A phenylalanine sat amid the helices of the target, a ferritin-like domain-containing protein from Roseobacteraceae. Around it lay a largely hydrophobic patch with arginines and lysines along its edges, and this was the site for a 92-residue minibinder. Every structure and outcome here was computed, and none has been tested at the bench.

The target sequence: MKQRAALCDALCHVLGNTCRMARTTKSYEWNVEGPGAEVARQCFREQARELDDIIDPIAKQVLSLGLRPVLDYSDGVVLINPPTAHDIPELSNMVSTLRRGHKQAALSVSAALDVARDADEMPAVGFLGAMITVHRLHRHRLSLLILENR

The starting binder: DREEVGELLIEFGEELTEFNLELDDDDDDDDDDDDDDDDDDEIDLESMELSATYLKLFIEFQKNPDDDEPILEELIESIEVFQEFREEVKER

Backbone model:
Amino acid sequence: MKQRAALCDALCHVLGNTCRMARTTKSYEWNVEGPGAEVARQCFREQARELDDIIDPIAKQVLSLGLRPVLDYSDGVVLINPPTAHDIPELSNMVSTLRRGHKQAALSVSAALDVARDADEMPAVGFLGAMITVHRLHRHRLSLLILENR
Amino acid sequence: DREEVGELLIEFGEELTEFNLELDDDDDDDDDDDDDDDDDDEIDLESMELSATYLKLFIEFQKNPDDDEPILEELIESIEVFQEFREEVKER
């Protein structure tokens, strides 16, 4: 009982981080310009889609624990005084931000994995373990965008 | 055979997770500019691609499809690829 509530809390943090990463990646897809932008845009599009595809599965695992997944993204409200083109980060800064975000997201998934193991929730263990590795795959593919500009 | 697919997902997921955690047991250093060394990149990439495939199959399974045979076929193939990959790493 208490272990399932701890897992639910951890999964909700993972859910929030996943949503945040998906939105940031999508915003970069809209805004990337300059050399290498076409390849980067496709990479960002695919990664944002993959992150979005994970959201429902995370929520379903919370439901399977007998609890309710509730997201509160109020601190993530987008302020839509759109920046000028001068405010758009360059591709290398977009990549750095996303790579760091994936590393931080993977840490939150690792914490949830530890909770899932302690609770003996084996479907969650496999799912969360795969998420950690996919974040590393995303980080690897993002670094290739910088190398191709050489 | 939905129960069979579910059991394989659980077993494969646990084995793949344990294998990947052992490969990545070294702490990453942020001062290293997140550059992975070249020596292990191909091994890590194949394992990462297997994890990506596993995740897609898990997601598809959760949608409760009427026909789970395509999921089962791809899952069995992924397990076979993983078993061969694990044996290759072990023999080195």

In the starting model, the binder's second helix laid Leu55 and Phe58 against that phenylalanine, the target's Phe127, while binder Met48 stretched from target Thr133 to His140. The first helix covered target Met122 and Pro123, and a long, aspartate-rich loop joined the two helices. Each candidate added several binder mutations to the running best, which at first was this starting design.

The first candidate combined Asp33Ser, Glu49Pro, Tyr54Leu and Leu55Ile, and modelling placed it far below the running best. It had no reliable pose on the target. Glu49 had formed a salt bridge with target Arg141, Tyr54 had rested on target Gly126 and Ala130, and Leu55 had filled the hydrophobic patch. Proline cannot keep a salt bridge and tends to disrupt helices, making it one plausible culprit.

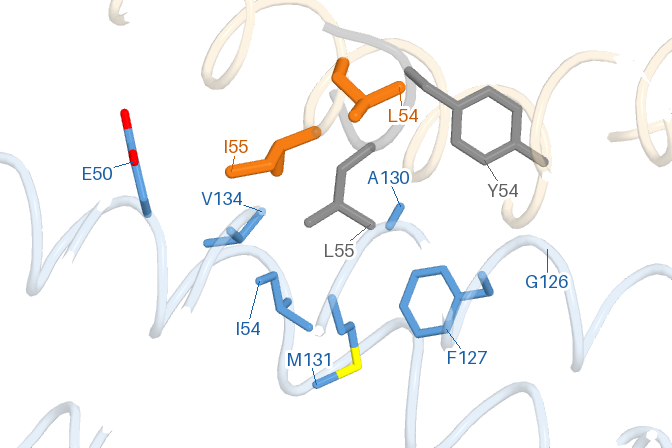
Leu55Ile and Tyr54Leu near target Phe127 and Ala130, with old side chains in gray, new ones in orange and target residues in blue. Here and below, any dashes link polar atoms that lie close in one sampled model; the text counts only contacts that most of the models share.

With Glu14Asp, Glu49Met, Ala52His and Ile59Leu, predicted affinity stood below that of the running best. Asp14 and Leu59 kept their predecessors' partners, and His52 gained a hydrogen bond to target Glu50. However, Met49 traded the salt bridge to target Arg141 for packing on Leu137, and binder Leu55 lost target Ala130. Those losses may have outweighed the gains, which included a salt bridge from binder Glu18 to target Arg117.

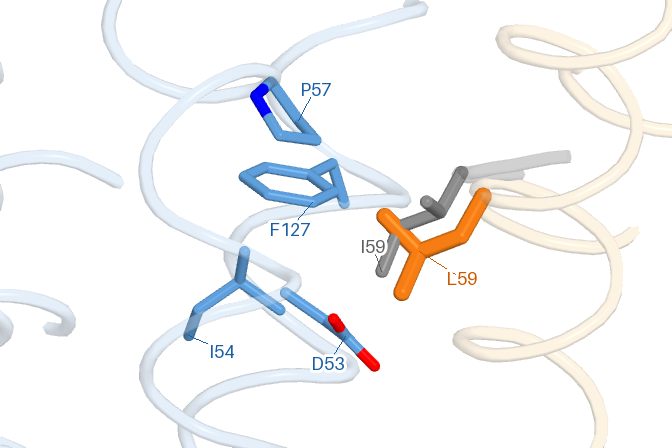
Ile59Leu beside target Asp53, Ile54 and Pro57.

Next came Ile10Val, Gly13Glu, Glu49Pro and Ile59Tyr, and the computed verdict was strongly destabilizing for binding. No convincing complex emerged. Besides putting proline in the helix again, this set added bulk where Gly13 had grazed target Gly126 and where Ile59 had met target Asp53, Ile54 and Pro57. Crowding at either spot could have contributed.

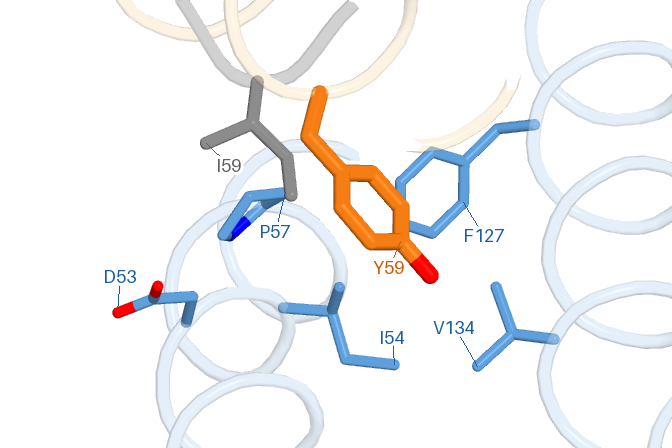
Ile59Tyr with target Asp53, Ile54, Pro57 and Phe127.

Asp24Ser, Asp28Gln, Asp30Gln and Leu55Phe rendered the modelled binder much less sticky. Ser24 gave up the salt bridge to target Arg136, and the glutamines lost faint contact with target Lys103. Phe55 reached the same residues as leucine had, but binder Ser51 and Ile59 each lost a partner, and binder Asn20 lost its hydrogen bond to target Thr133. The larger ring may have propped the surfaces apart.

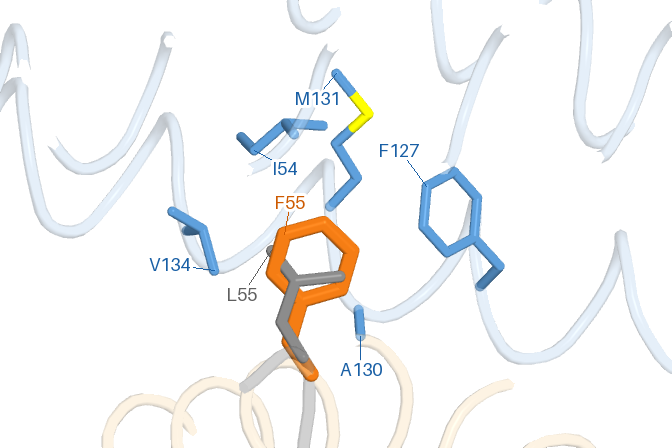
Leu55Phe among target Ile54, Phe127, Ala130, Met131 and Val134.

Prediction put Asp24Phe, Asp27Val, Asp34Glu and Ile59Thr above the running best, and all four were carried forward. Phe24 lay against target Arg136, as aromatic rings often do with arginine, and Val27 brushed the same residue. The smaller Thr59 kept only target Pro57, and binder Leu55 lost target Ile54. The loop's salt bridges to target Arg136 and Arg139 both disappeared, so neither seemed essential. The ring may have helped, although no mutation was tested alone.

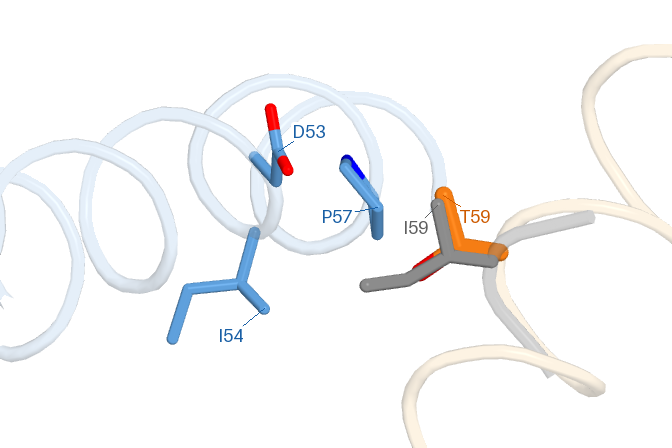
Ile59Thr next to target Asp53, Ile54 and Pro57.

For Glu18Tyr, Leu21Ile and Met48Leu, expected affinity fell far below that of the new running best. Tyr18 settled against target Arg117, which glutamate had only skimmed, and Ile21 remained peripheral. Leu48 held target Thr133, Arg136 and Leu137 but fell short of His140, and binder Glu49 lost its contact with target Leu137. Methionine's longer, unbranched chain may have fitted this stretch better.

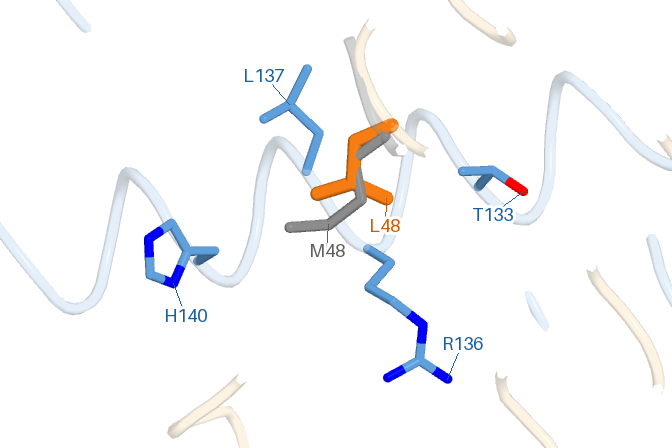
Met48Leu along target Thr133, Arg136, Leu137 and His140.

The verdict on Glu18Gln, Asp26Leu, Asp38Gln and Met48Gln was a large predicted loss of binding. The new residues at 18, 26 and 38 made no lasting contact. Gln48 also missed target His140, though it hydrogen-bonded to the backbone of target Leu137, and binder Asp44 gained a salt bridge with target Arg136. These polar gains did not rescue the candidate, consistent with a preference for a long, nonpolar side chain at 48.

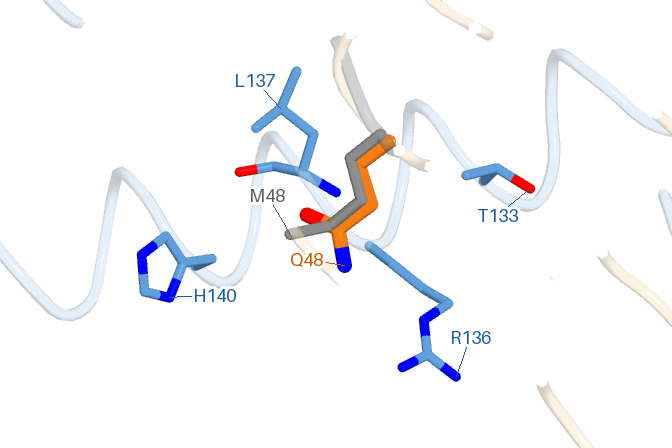
Met48Gln with target Thr133, Arg136, Leu137 and His140.

Leu55Arg, Phe58His and Gln62Glu made the binder far less sticky in the model, leaving no dependable pose. Leu55 had nestled among target Phe127, Ala130, Met131 and Val134, Phe58 against target Pro123 and Phe127, and Gln62 against target Pro57 and Lys60. Burying a charge among hydrophobic residues is costly, so arginine was a likely offender.

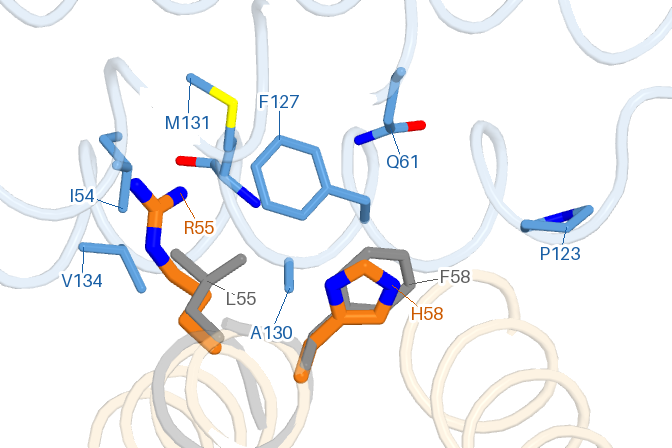
Leu55Arg and Phe58His around target Phe127, with the variant laid onto the earlier design's pose.

Modelling ranked Glu18Arg, Asn20Gly and Phe24Met far beneath the running best and could not place the binder with confidence. Glycine removed the side chain that had hydrogen-bonded to target Thr133, and methionine replaced the ring on target Arg136. Arg18 also brought positive charge to a position near target Arg117, where repulsion was possible.

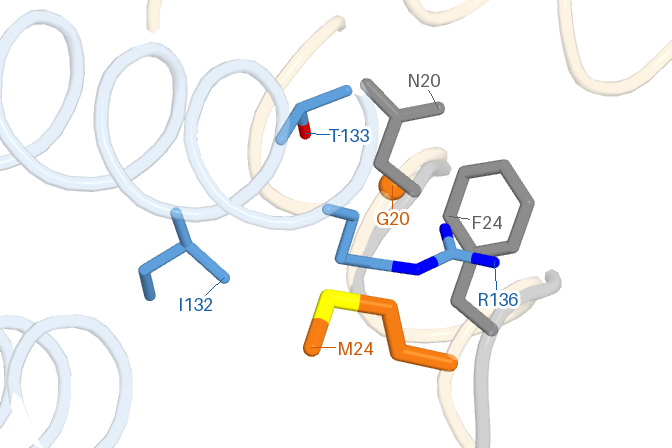
Phe24Met and Asn20Gly near target Ile132, Thr133 and Arg136.

After Asp30Ser, Asp38Glu and Leu55Phe, computed affinity stood far below that of the running best. Positions 30 and 38 had contributed little contact before and made no steady contact now. Phe55 added target Ile54 to leucine's partners, yet binder Ser51 again lost target Ala130. With the other two mutations so peripheral, the likeliest reading was that phenylalanine was too bulky here.

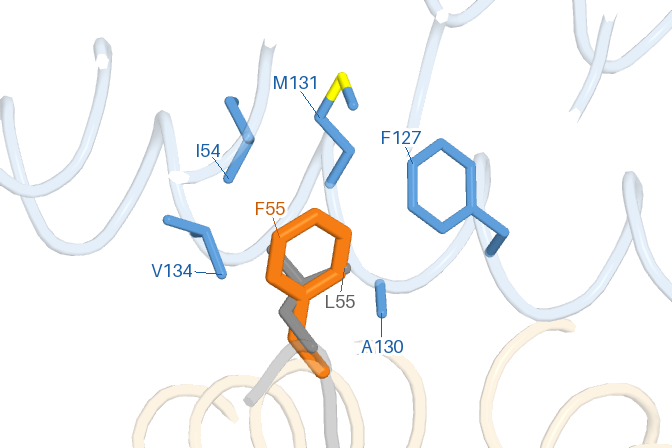
Leu55Phe against target Ile54, Phe127, Ala130, Met131 and Val134.

Ile10Val, Phe58Ser and Gln62Val were predicted to destabilize binding severely, and the complex had no trustworthy structure. All three shortened side chains that touched the target, with Ile10 having covered its Met122 and Pro123, and Gln62 its Pro57 and Lys60. The most drastic cut was at 58, where serine could hardly replace a ring lying against target Phe127.

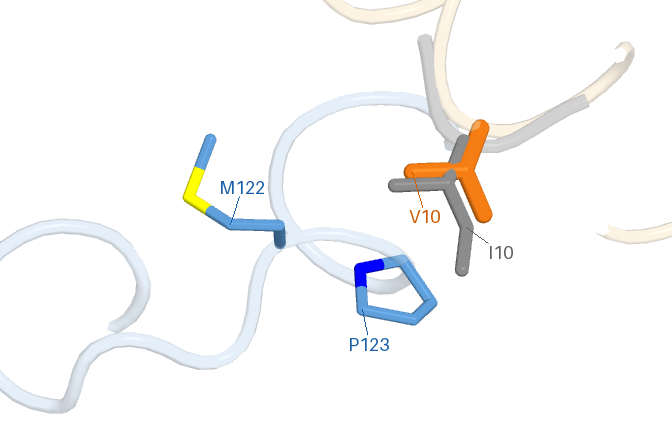
Ile10Val beside target Met122 and Pro123.

Ile10Trp, Asp26Asn and Phe58Ser left the binder much less sticky by prediction, again without a credible pose. Asp26 had held no steady contact, while tryptophan may have crowded target Met122 and Pro123. Phe58Ser had now accompanied both a smaller and a larger residue at 10, which cast suspicion on the missing ring.

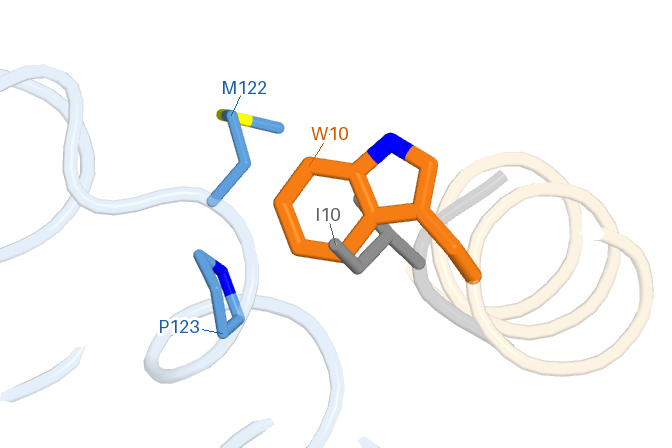
Ile10Trp at target Met122 and Pro123.

The model placed Asp1Gly, Ile10Thr and Glu14Val above the running best, and these three joined the design. Gly1 stayed clear of the target, and Thr10 kept isoleucine's contacts with target Met122 and Pro123. Val14 retained target Met122 and added Val125, although binder Tyr54 lost target Gly126. Replacing a charge with a compact hydrophobic group plausibly suited this nonpolar corner, but the credit belonged to the set.

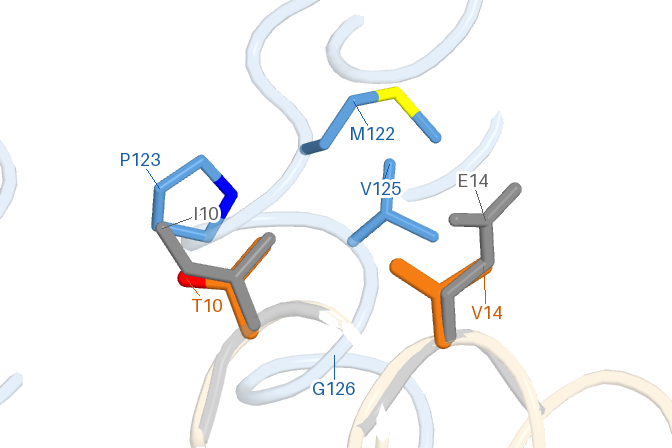
Ile10Thr and Glu14Val with target Met122, Pro123, Val125 and Gly126.

Predicted affinity with Glu18Asn, Phe24Met and Tyr54Lys lay far below that of the updated running best. Asn18 hydrogen-bonded to target Arg117 and Met24 still leaned on target Arg136, but Lys54 only grazed target Ala130, where tyrosine had sat firmly. Target Thr133 switched its hydrogen bond from binder Asn20 to Ser51 and lost contact with binder Met48. The loss of two aromatic rings may have loosened the fit.

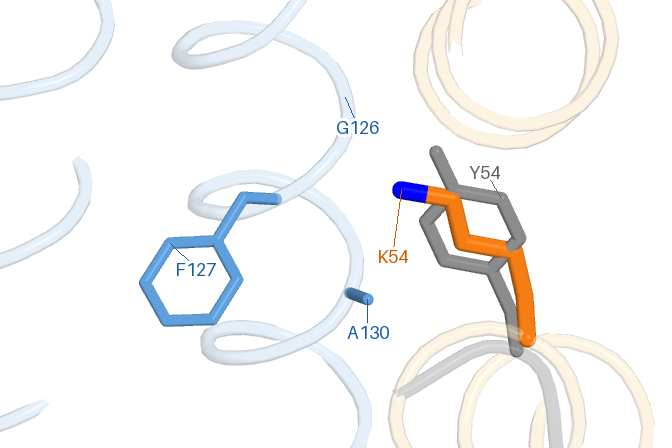
Tyr54Lys near target Gly126, Phe127 and Ala130.

For Leu21Arg, Ser47Tyr, Tyr54Thr and Phe58Leu, the computed verdict was heavily unfavorable to binding, with no pose that could be trusted. Tyr54 had covered target Ala130, and Phe58 had by now rested on target Gln61 and Phe127, so smaller replacements probably left gaps. Arg21 also introduced a like charge near target Arg117, and Tyr47 added bulk near target Thr133.

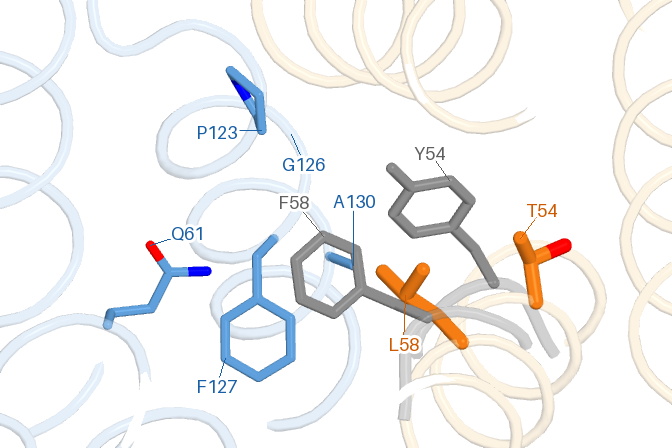
Phe58Leu and Tyr54Thr beside target Gln61, Phe127 and Ala130.

Glu18Pro, Asp31Phe, Leu45Ala and Leu55Arg made the predicted binder far less sticky, and its position on the target was unresolved. The original residues at 18, 31 and 45 had touched the target only lightly, whereas Leu55 had been central. Arginine in the hydrophobic patch and proline in the first helix each offered a reasonable explanation.

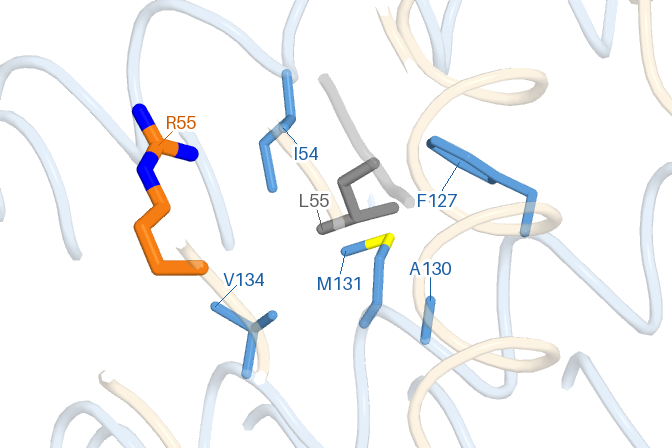
Leu55Arg among target Phe127, Ala130, Met131 and Val134, with the variant laid onto the earlier design's pose.

Modelling put Leu21Ile, Asp30Glu and Glu34Arg roughly level with the running best, and they were not kept. Ile21 brushed target Arg117 just as leucine had, while positions 30 and 34 lost glancing contacts with target Lys103 and Arg99. Even a charge reversal was tolerated, suggesting that this part of the loop mattered little.

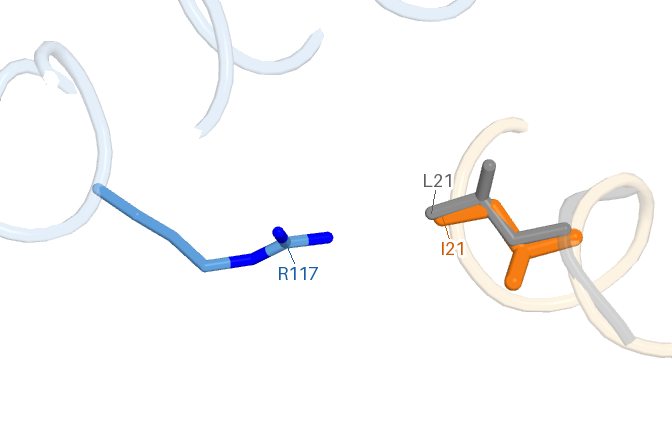
Leu21Ile near target Arg117.

The best design overall therefore carried Asp24Phe, Asp27Val, Asp34Glu and Ile59Thr, together with Asp1Gly, Ile10Thr and Glu14Val. It was predicted to bind better than the starting design, and its interface was modelled with confidence.

Its sequence: GREEVGELLTEFGVELTEFNLELFDDVDDDDDDEDDDDDDDEIDLESMELSATYLKLFTEFQKNPDDDEPILEELIESIEVFQEFREEVKER

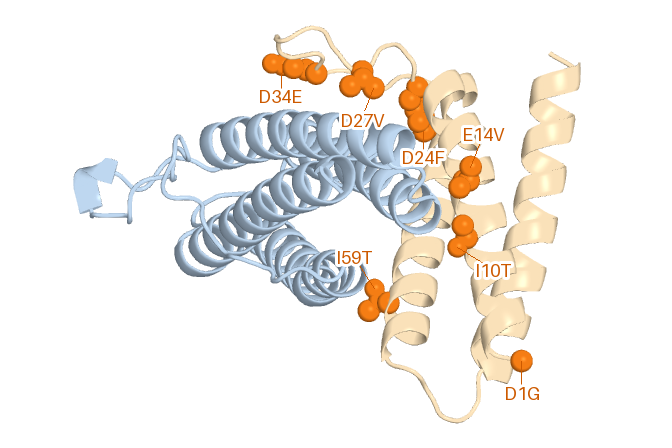
The whole final complex, with the target in pale blue, the binder in pale orange and side chains that differ from the start as orange spheres.

The predictions favored a binder with a closely fitted hydrophobic center. That meant leucine at 55 among target Phe127, Ala130, Met131 and Val134, flanked by aromatic rings at 54 and 58. Further along, they favored a long, flexible methionine at 48 across target Thr133, Arg136 and Leu137, a small serine at 51, and glutamate at 49 paired with target Arg141. Binder Asn20 supplied a hydrogen bond to target Thr133, while Thr17 rested on target Gly129 and Gln62 on target Pro57 and Lys60.

The gains came with compact side chains at the edges: threonine at 10 and valine at 14 around target Met122, and threonine at 59 on target Pro57. They also came with phenylalanine at 24 against target Arg136. Because mutations always arrived in groups, these preferences remained inferences.

The predictions disfavored extra bulk or charge at 55, loss of the rings at 54 and 58, and proline in either helix. Every candidate that replaced binder Glu18 also fared badly, though its slight contact with the target did not explain why. Added hydrogen bonds and salt bridges did not, in these models, make up for disturbed packing.